The starting design was a 123-residue nanobody modelled against a FeoA family protein from Vibrionaceae.

Target sequence: MFGFFKKNKEKHSQQDQQKTLFGAALHTEHKIKQIRQEDQEMAYFLNTLGCFEGEPVTIVSVLSDTYVISVKDARYSIDSDLAKTVVLY

Starting nanobody: QVQLVESGGGLAKPGGSLRLSCVATGTIFRILIMGWYRQAPGKDRELVAEISSRGTAKYADSVKGRFTISRDDAKNAVYLQMSDLKSEDTAVYYCNINLAGEVTPDNPLGEYWGQGTRVTVSS

Predicted starting complex, target first:
């Protein structure tokens, strides 16, 4: 009946819509696509935890803006800003 | 070795003000949550205020509007400005932080606590 297709508010402005650990499903194994490099100290820190392209990562819990994640069978706490730098497939 | 050093406690009269400070020292990449808890005699420790790394603050209902938490990440410090103090604010106040990094079953949140600073409010 209504064939109104939403005029594609498409998404050239949607670069911020990349899937990241921020807000991702808990208890689900995700795969890291890349670590954002705009903040090199954050990127280096995440690399020291084992966060690299192709590495599995799982969110164990989220509390008060703190993410506990599992990478290579170890657990780490990070905040939402760090989580936003981890891009997922 | 991360250590927390609290200061600023003491004796105040009702309606008065105090400012608590807590400075974290040691090897620290990033502090996630910083906060203040308090424990009055005979009571359980309770959250007073906390502030996220993004600057979002939460307060216990009993202190809302009277206390203000703030943080200074360049100094690894968190502050509690206490105004309009009441006798029920009498307690030992503890600084608490969570660090980014590896966590373990013995410290699953990466938490560190100060030794406490006493606040006494009496007429």
């Amino acid at each position: 009946m209504f064939g109104f297709f939403k005029k594609n508010k498409e998404k050239h402005s949607q670069q911020d819509q990349q899937k990241t650990l921020f807000g991702a499903a808990l208890h689900t194994e995700h795969k890291i696509k890349q670590i954002r490099q705009e903040d090199q100290e954050m990127a280096y820190f995440l690399n020291t935890l084992g966060c690299f392209e192709g590495e599995p990562v799982t969110i164990v819990s989220v509390l008060s803006d703190t993410y506990v994640i599992s990478v290579k069978d170890a657990r780490y706490s990070i905040d939402s800003d760090l989580a936003k730098t981890v891009v997922l497939y | 070795q991360v250590q927390l050093v609290e200061s600023g406690g003491g004796l105040a009269k009702p309606g008065g003000s105090l400012r608590l400070s807590c400075v974290a020292t040691g090897t620290i990449f990033r502090i996630l949550i910083m906060g203040w808890y308090r424990q009055a005699p005979g009571k359980d420790r309770e959250l007073v205020a906390e502030i996220s790394s993004r600057g979002t603050a939460k307060y216990a209902d009993s202190v809302k509007g009277r206390f203000t938490i703030s943080r200074d990440d360049a100094k690894n410090a968190v502050y509690l400005q206490m105004s309009d103090l009441k006798s029920e604010d009498t307690a030992v106040y503890y600084c608490n932080i969570n660090l980014a990094g590896e966590v373990t079953p013995d410290n699953p949140l990466g938490e560190y606590w100060g030794q406490g600073t006493r606040v006494t409010v009496s007429s």

All structures and binding changes described here were computed, not measured. Numbering runs sequentially along each chain rather than following an antibody scheme.

The nanobody's CDR3 lay along a target strand, with Gly101 and Val103 pairing backbone to backbone with target Ser77 and Arg75. Binder Phe29 and Ala100 rested on Phe45 in a target helix. Target Asp79 formed a salt bridge with Arg30 of CDR1 and a hydrogen bond with Ser53 of CDR2.

The first variant swapped binder Glu102 to Arg and Leu109 to Phe. The glutamate had leaned on target Tyr76, and the leucine had grazed target Ser77. Predicted affinity was about the same, so the starting design remained the running best. Arg102 reached target Ala74 as well as Tyr76, and Phe109 met target Leu63 and Val68, but the extra contact brought no net benefit.

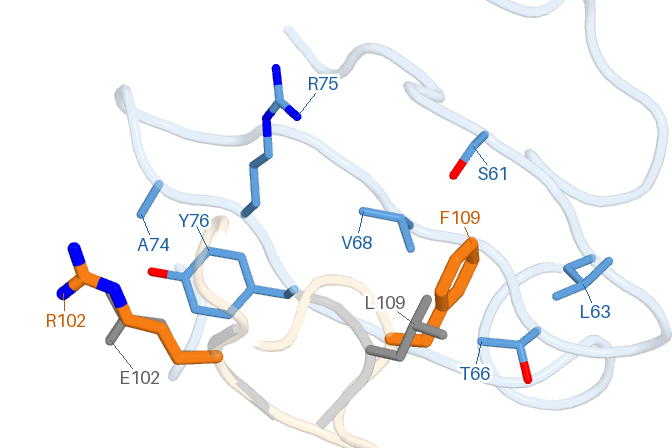
Glu102 to Arg and Leu109 to Phe near target Leu63, Val68, Ala74 and Tyr76, with old side chains gray, new ones orange and target residues blue. Only one of the repeated predictions is pictured each time, with dashes for its possible hydrogen bonds; the text goes by what most predictions agree on, which may be fewer bonds.

Next came Arg54 to Gln and Ala100 to His. The arginine had sat near the similarly charged target Lys84, and the alanine against target Phe45. Predicted affinity fell sharply. No reliable pose emerged; histidine may have been too bulky beside Phe45, but either swap could have been responsible.

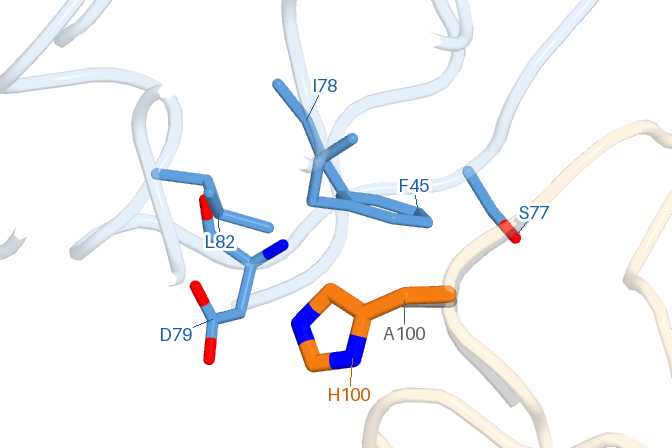
Ala100 to His beside target Phe45, Ser77 and Ile78.

Leu32 to Asn was paired with Leu99 to Pro. Leu32 had covered target Ser77, Ile78 and Asp79, while Leu99 had only brushed Ser77. This variant was predicted to bind more tightly and became the running best. Asn32 hydrogen-bonded to target Ser77 and the Asp79 backbone, whereas Pro99 stayed marginal. An amide plausibly suited this polar patch better than a hydrocarbon, though the swaps were not separated.

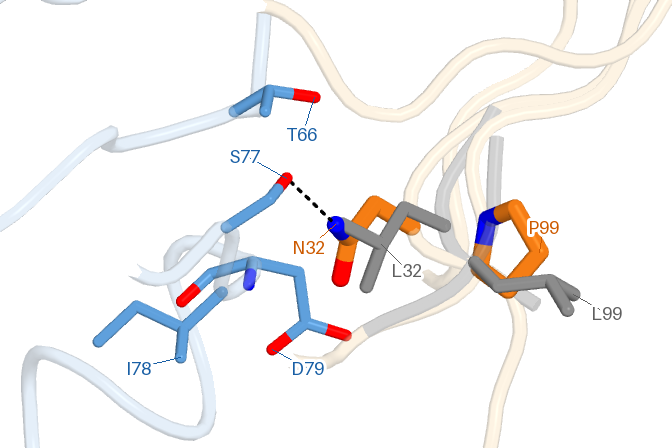
Leu32 to Asn and Leu99 to Pro near target Ser77, Ile78 and Asp79.

On that background, Arg30 to Tyr and Asn32 to Val replaced the residues providing the salt bridge to target Asp79 and the new hydrogen bonds. Predicted affinity was far lower. The nanobody could not be placed with confidence, perhaps because neither replacement could reproduce those polar interactions.

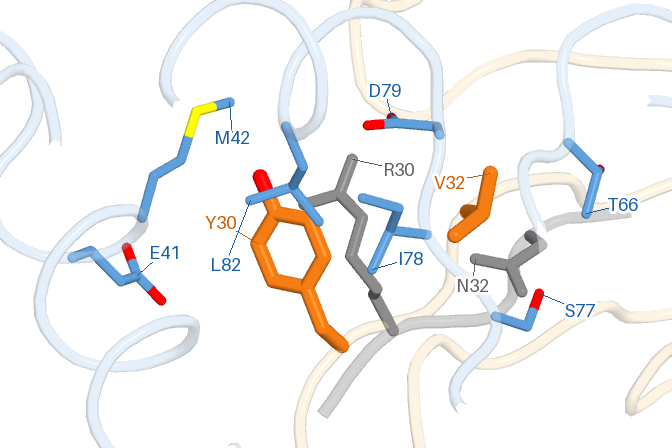
Arg30 to Tyr and Asn32 to Val near target Ser77, Asp79 and Leu82.

Another variant combined Arg30 to Trp with Leu109 to Val. Arg30 had touched target Leu82 as well as Asp79, and Leu109 had skimmed target Val68 and Ser77. The pair was predicted to impair binding severely. Trp30 lay against target Met42 and Leu82 and hydrogen-bonded to Asp79, while the Val109 backbone bonded to Ser77. Losing the salt bridge may have outweighed these gains, although the valine could also have contributed.

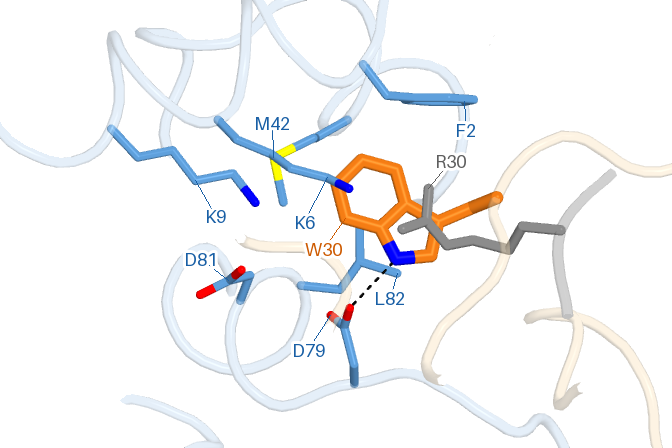
Arg30 to Trp among target Met42, Asp79, Asp81 and Leu82.

Glu102 to Arg was then tried alone, at the position lying against target Tyr76. Predicted affinity was essentially unchanged, and the swap was not kept. Arginine made the same contact, suggesting that the ring cared little about its neighbour's charge.

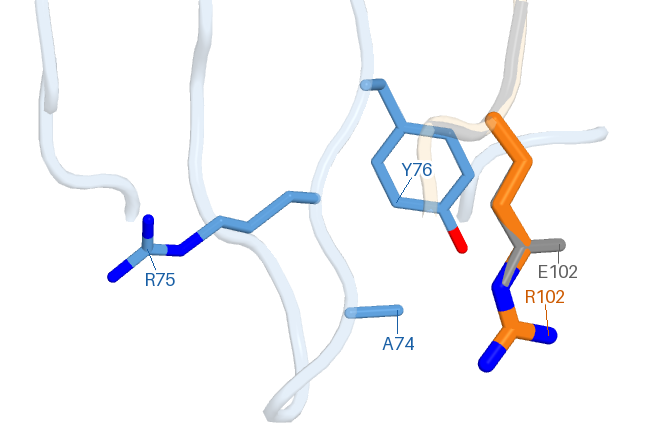
Glu102 to Arg beside target Ala74, Arg75 and Tyr76.

Glu50 to Asp came with Gly101 to Asp. Glu50 had hydrogen-bonded to target Ser64, and Gly101 had paired with the target Ser77 backbone. The variant was predicted to bind more weakly. Asp101 preserved the pairing, but Asp50 had no stable partner, and binder Arg54 lost a hydrogen bond to target Ser80. The shorter acid probably could not reach Ser64.

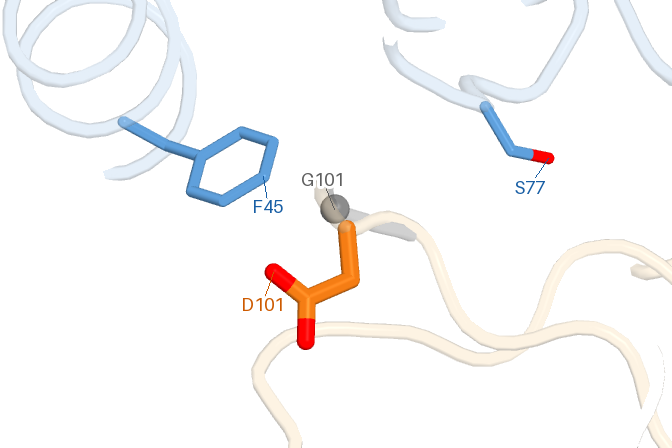
Gly101 to Asp near target Phe45 and Ser77.

Phe29 to Pro and Asn98 to Pro followed. Phe29 had nestled against target Glu41, Met42 and Phe45, and Asn98 had hydrogen-bonded to target Ser77. Predicted affinity dropped steeply, and the model found no dependable pose. Proline restricts the backbone and cannot donate a hydrogen bond, so either loop may have been distorted.

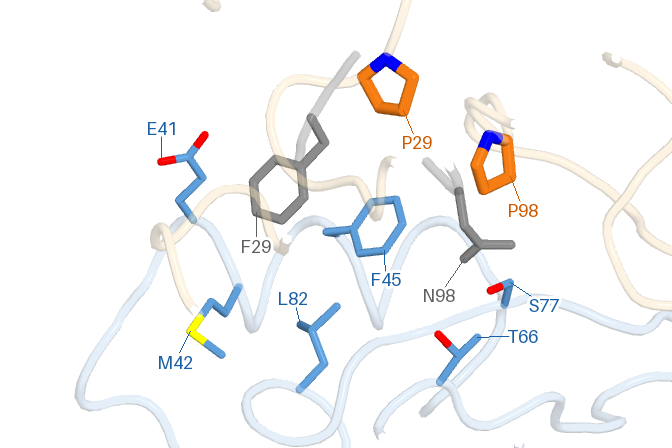
Phe29 to Pro and Asn98 to Pro near target Glu41, Met42, Phe45 and Ser77.

Ile33 to Ser was combined with Glu102 to Arg. Ile33 had lightly touched target Ser64 and Thr66, and Glu102 still rested on target Tyr76. Predicted affinity rose, making this the running best. Ser33 sat loosely by target Asp65, Thr66 and Asp79, and Arg102 stayed on Tyr76. The pose shifted: binder Ile31 settled onto target Glu41, Met42 and Phe45, while binder Phe29 left Glu41 and binder Arg30 left Leu82 and its salt bridge with Asp79. Since Arg102 alone had been neutral, the smaller residue at 33 probably allowed this reseating, alone or together with the arginine.

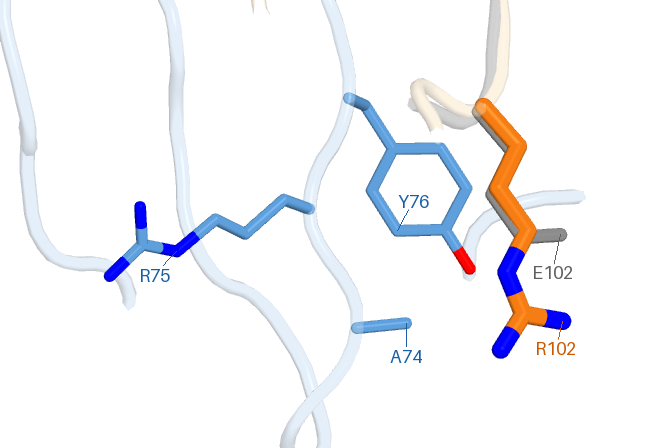
Glu102 to Arg alongside target Ala74, Arg75 and Tyr76.

The next swap was Arg54 to Gly. In the shifted pose, the arginine had formed salt bridges with target Asp39 and Glu41 and lain across Met42 and Asp81. The variant was predicted to bind much more weakly. Gly54 kept only the backbone hydrogen bond to Asp81, and binder Leu109 lost its backbone bond to target Ser77. A long, positive side chain apparently suited this acidic patch.

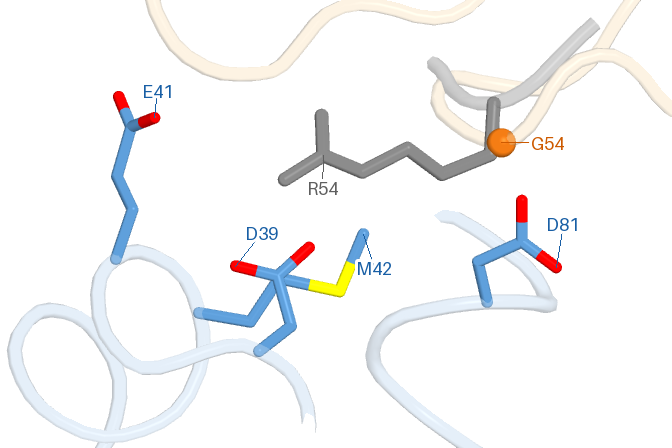
Arg54 to Gly near target Asp39, Glu41, Met42 and Asp81.

Ser53 to Lys altered a residue that had hydrogen-bonded to target Asp79 through both backbone and side chain. Predicted affinity was much lower. Lys53 formed salt bridges with target Asp79 and Asp81, but binder Ser52 lost its bond to Asp81 and binder Ile31 left target Leu82. Charge pairing seemingly could not replace the close fit of a small hydroxyl.

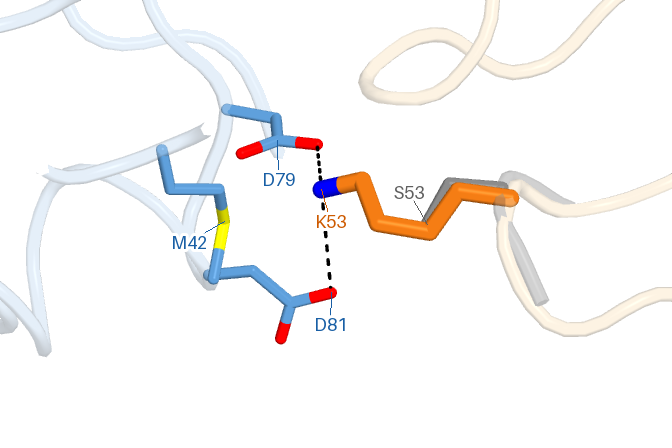
Ser53 to Lys near target Met42, Asp79 and Asp81, with the old binder laid onto the new pose.

Pro99 to Leu restored the original residue where proline had scarcely reached target Ser77. It was predicted to improve binding and was carried forward. Leucine made equally little contact, but elsewhere binder Arg30 gained a salt bridge to target Asp39, Ser33 settled against target Asp79, and Asn98 hydrogen-bonded to target Thr66. Binder Ile31 lost some packing, and Arg54 its bridge to target Glu41. The effect was probably indirect, through loop shape, and hinted that Asn32 had driven the earlier gain.

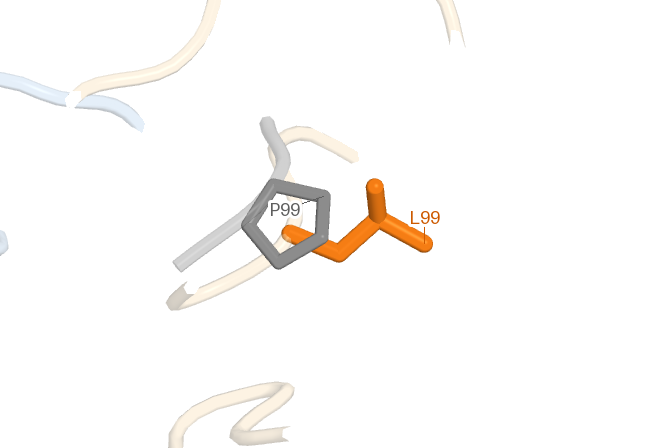
Pro99 to Leu, with no target residue close enough to be drawn.

Arg54 to Asn was tested with Arg102 to Ile. Arg54 had lain over target Met42 and Asp81, and Arg102 against target Tyr76. Predicted affinity fell. Ile102 kept its contact and Asn54 still held Asp81, but Met42 was out of reach and binder Ser33 left target Asp79. Shortening residue 54 was a plausible cause, though it was not isolated here.

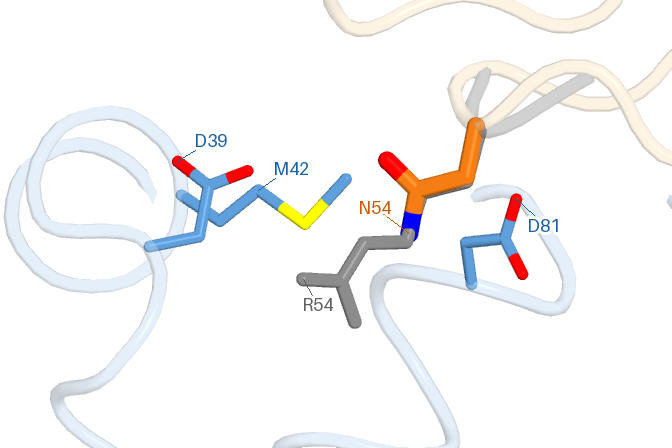
Arg54 to Asn near target Asp39, Met42 and Asp81.

Ile31 to Tyr and Arg102 to Ala changed residues that had touched the target helix at Glu41 and Phe45, and target Tyr76, respectively. They were predicted to impair binding greatly. Tyr31 hydrogen-bonded to the Glu41 backbone and spread over target Met42, Phe45 and Leu82, while Ala102 still met Tyr76. However, the contacts recently gained by binder Arg30, Ser33 and Asn98 disappeared, so the larger ring may have nudged the loops out of place.

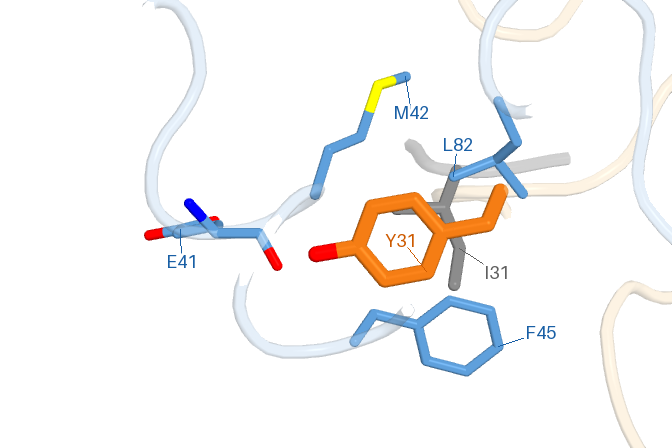
Ile31 to Tyr among target Glu41, Met42, Phe45 and Leu82.

Leu99 to Thr revisited the residue that only brushed target Ser77. Predicted affinity fell a long way. Thr99 gained a backbone hydrogen bond to Ser77, so the contacts did not explain the result.

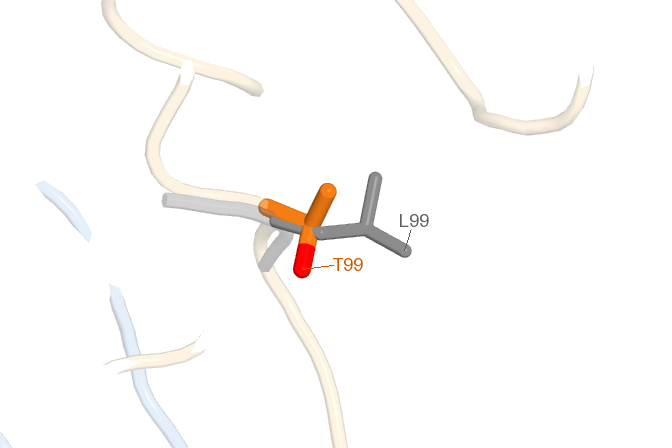
Leu99 to Thr, with no target residue near enough to show.

Arg54 to Lys was joined by Leu99 to Tyr. The arginine had rested on target Met42 and Asp81, with the leucine at the fringe of target Ser77. This variant was predicted to bind far more weakly. Lys54 retained the arginine's contacts, and Tyr99 gained a backbone bond to Ser77 as binder Leu109 lost its own. Disturbed CDR3 geometry would fit the other results at 99, but lysine could have shared the blame.

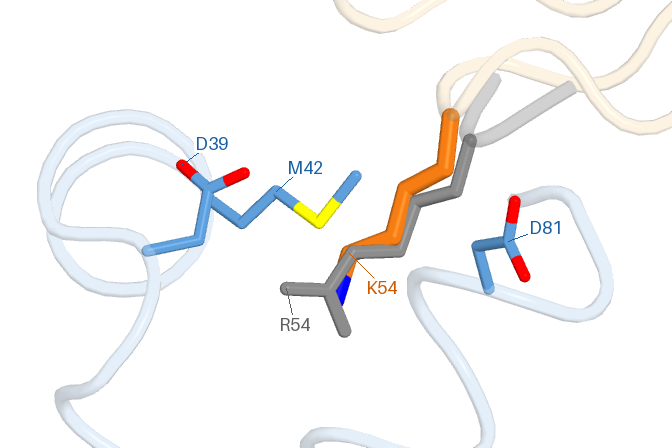
Arg54 to Lys near target Asp39, Met42 and Asp81.

The best design overall carried Leu32 to Asn, Ile33 to Ser and Glu102 to Arg, with Leu99 restored. It was predicted to bind far more tightly than the start, through a confidently modelled interface.

Final nanobody: QVQLVESGGGLAKPGGSLRLSCVATGTIFRINSMGWYRQAPGKDRELVAEISSRGTAKYADSVKGRFTISRDDAKNAVYLQMSDLKSEDTAVYYCNINLAGRVTPDNPLGEYWGQGTRVTVSS

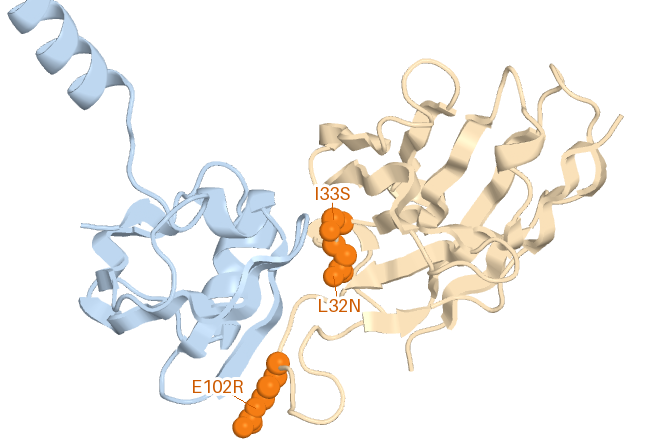
The final complex, with the target pale blue, the binder pale orange and side chains that differ from the start as orange spheres.

For this target, the predictions favor a CDR3 whose backbone pairs with target Ser77 and Arg75 through Gly101 and Val103, with a small Ala100 against target Phase45 and Asn98 bonded to target Thr66. Leucine is preferred at 99 despite its slight contact, while position 102 reaches target Tyr76 with varied side chains. Around target Asp79 and Asp81, they favor compact polar binder residues (Asn32, Ser33, Ser52 and Ser53). Flanking these, Arg30 pairs with target Asp39 and Glu41, Ile31 covers target Phase45, Arg54 spans target Met42 and Asp81, and Glu50 reaches target Ser64.

The predictions disfavor removing the side chain at 54, lysine at 53 and threonine at 99. With less certainty, since these came from paired swaps, they also disfavor aromatics at 30 or 31, a shorter acid at 50, proline at 29 or 98, and histidine at 100. Preserving the fit of the neighbouring loops appears to matter more to predicted affinity than adding a local contact.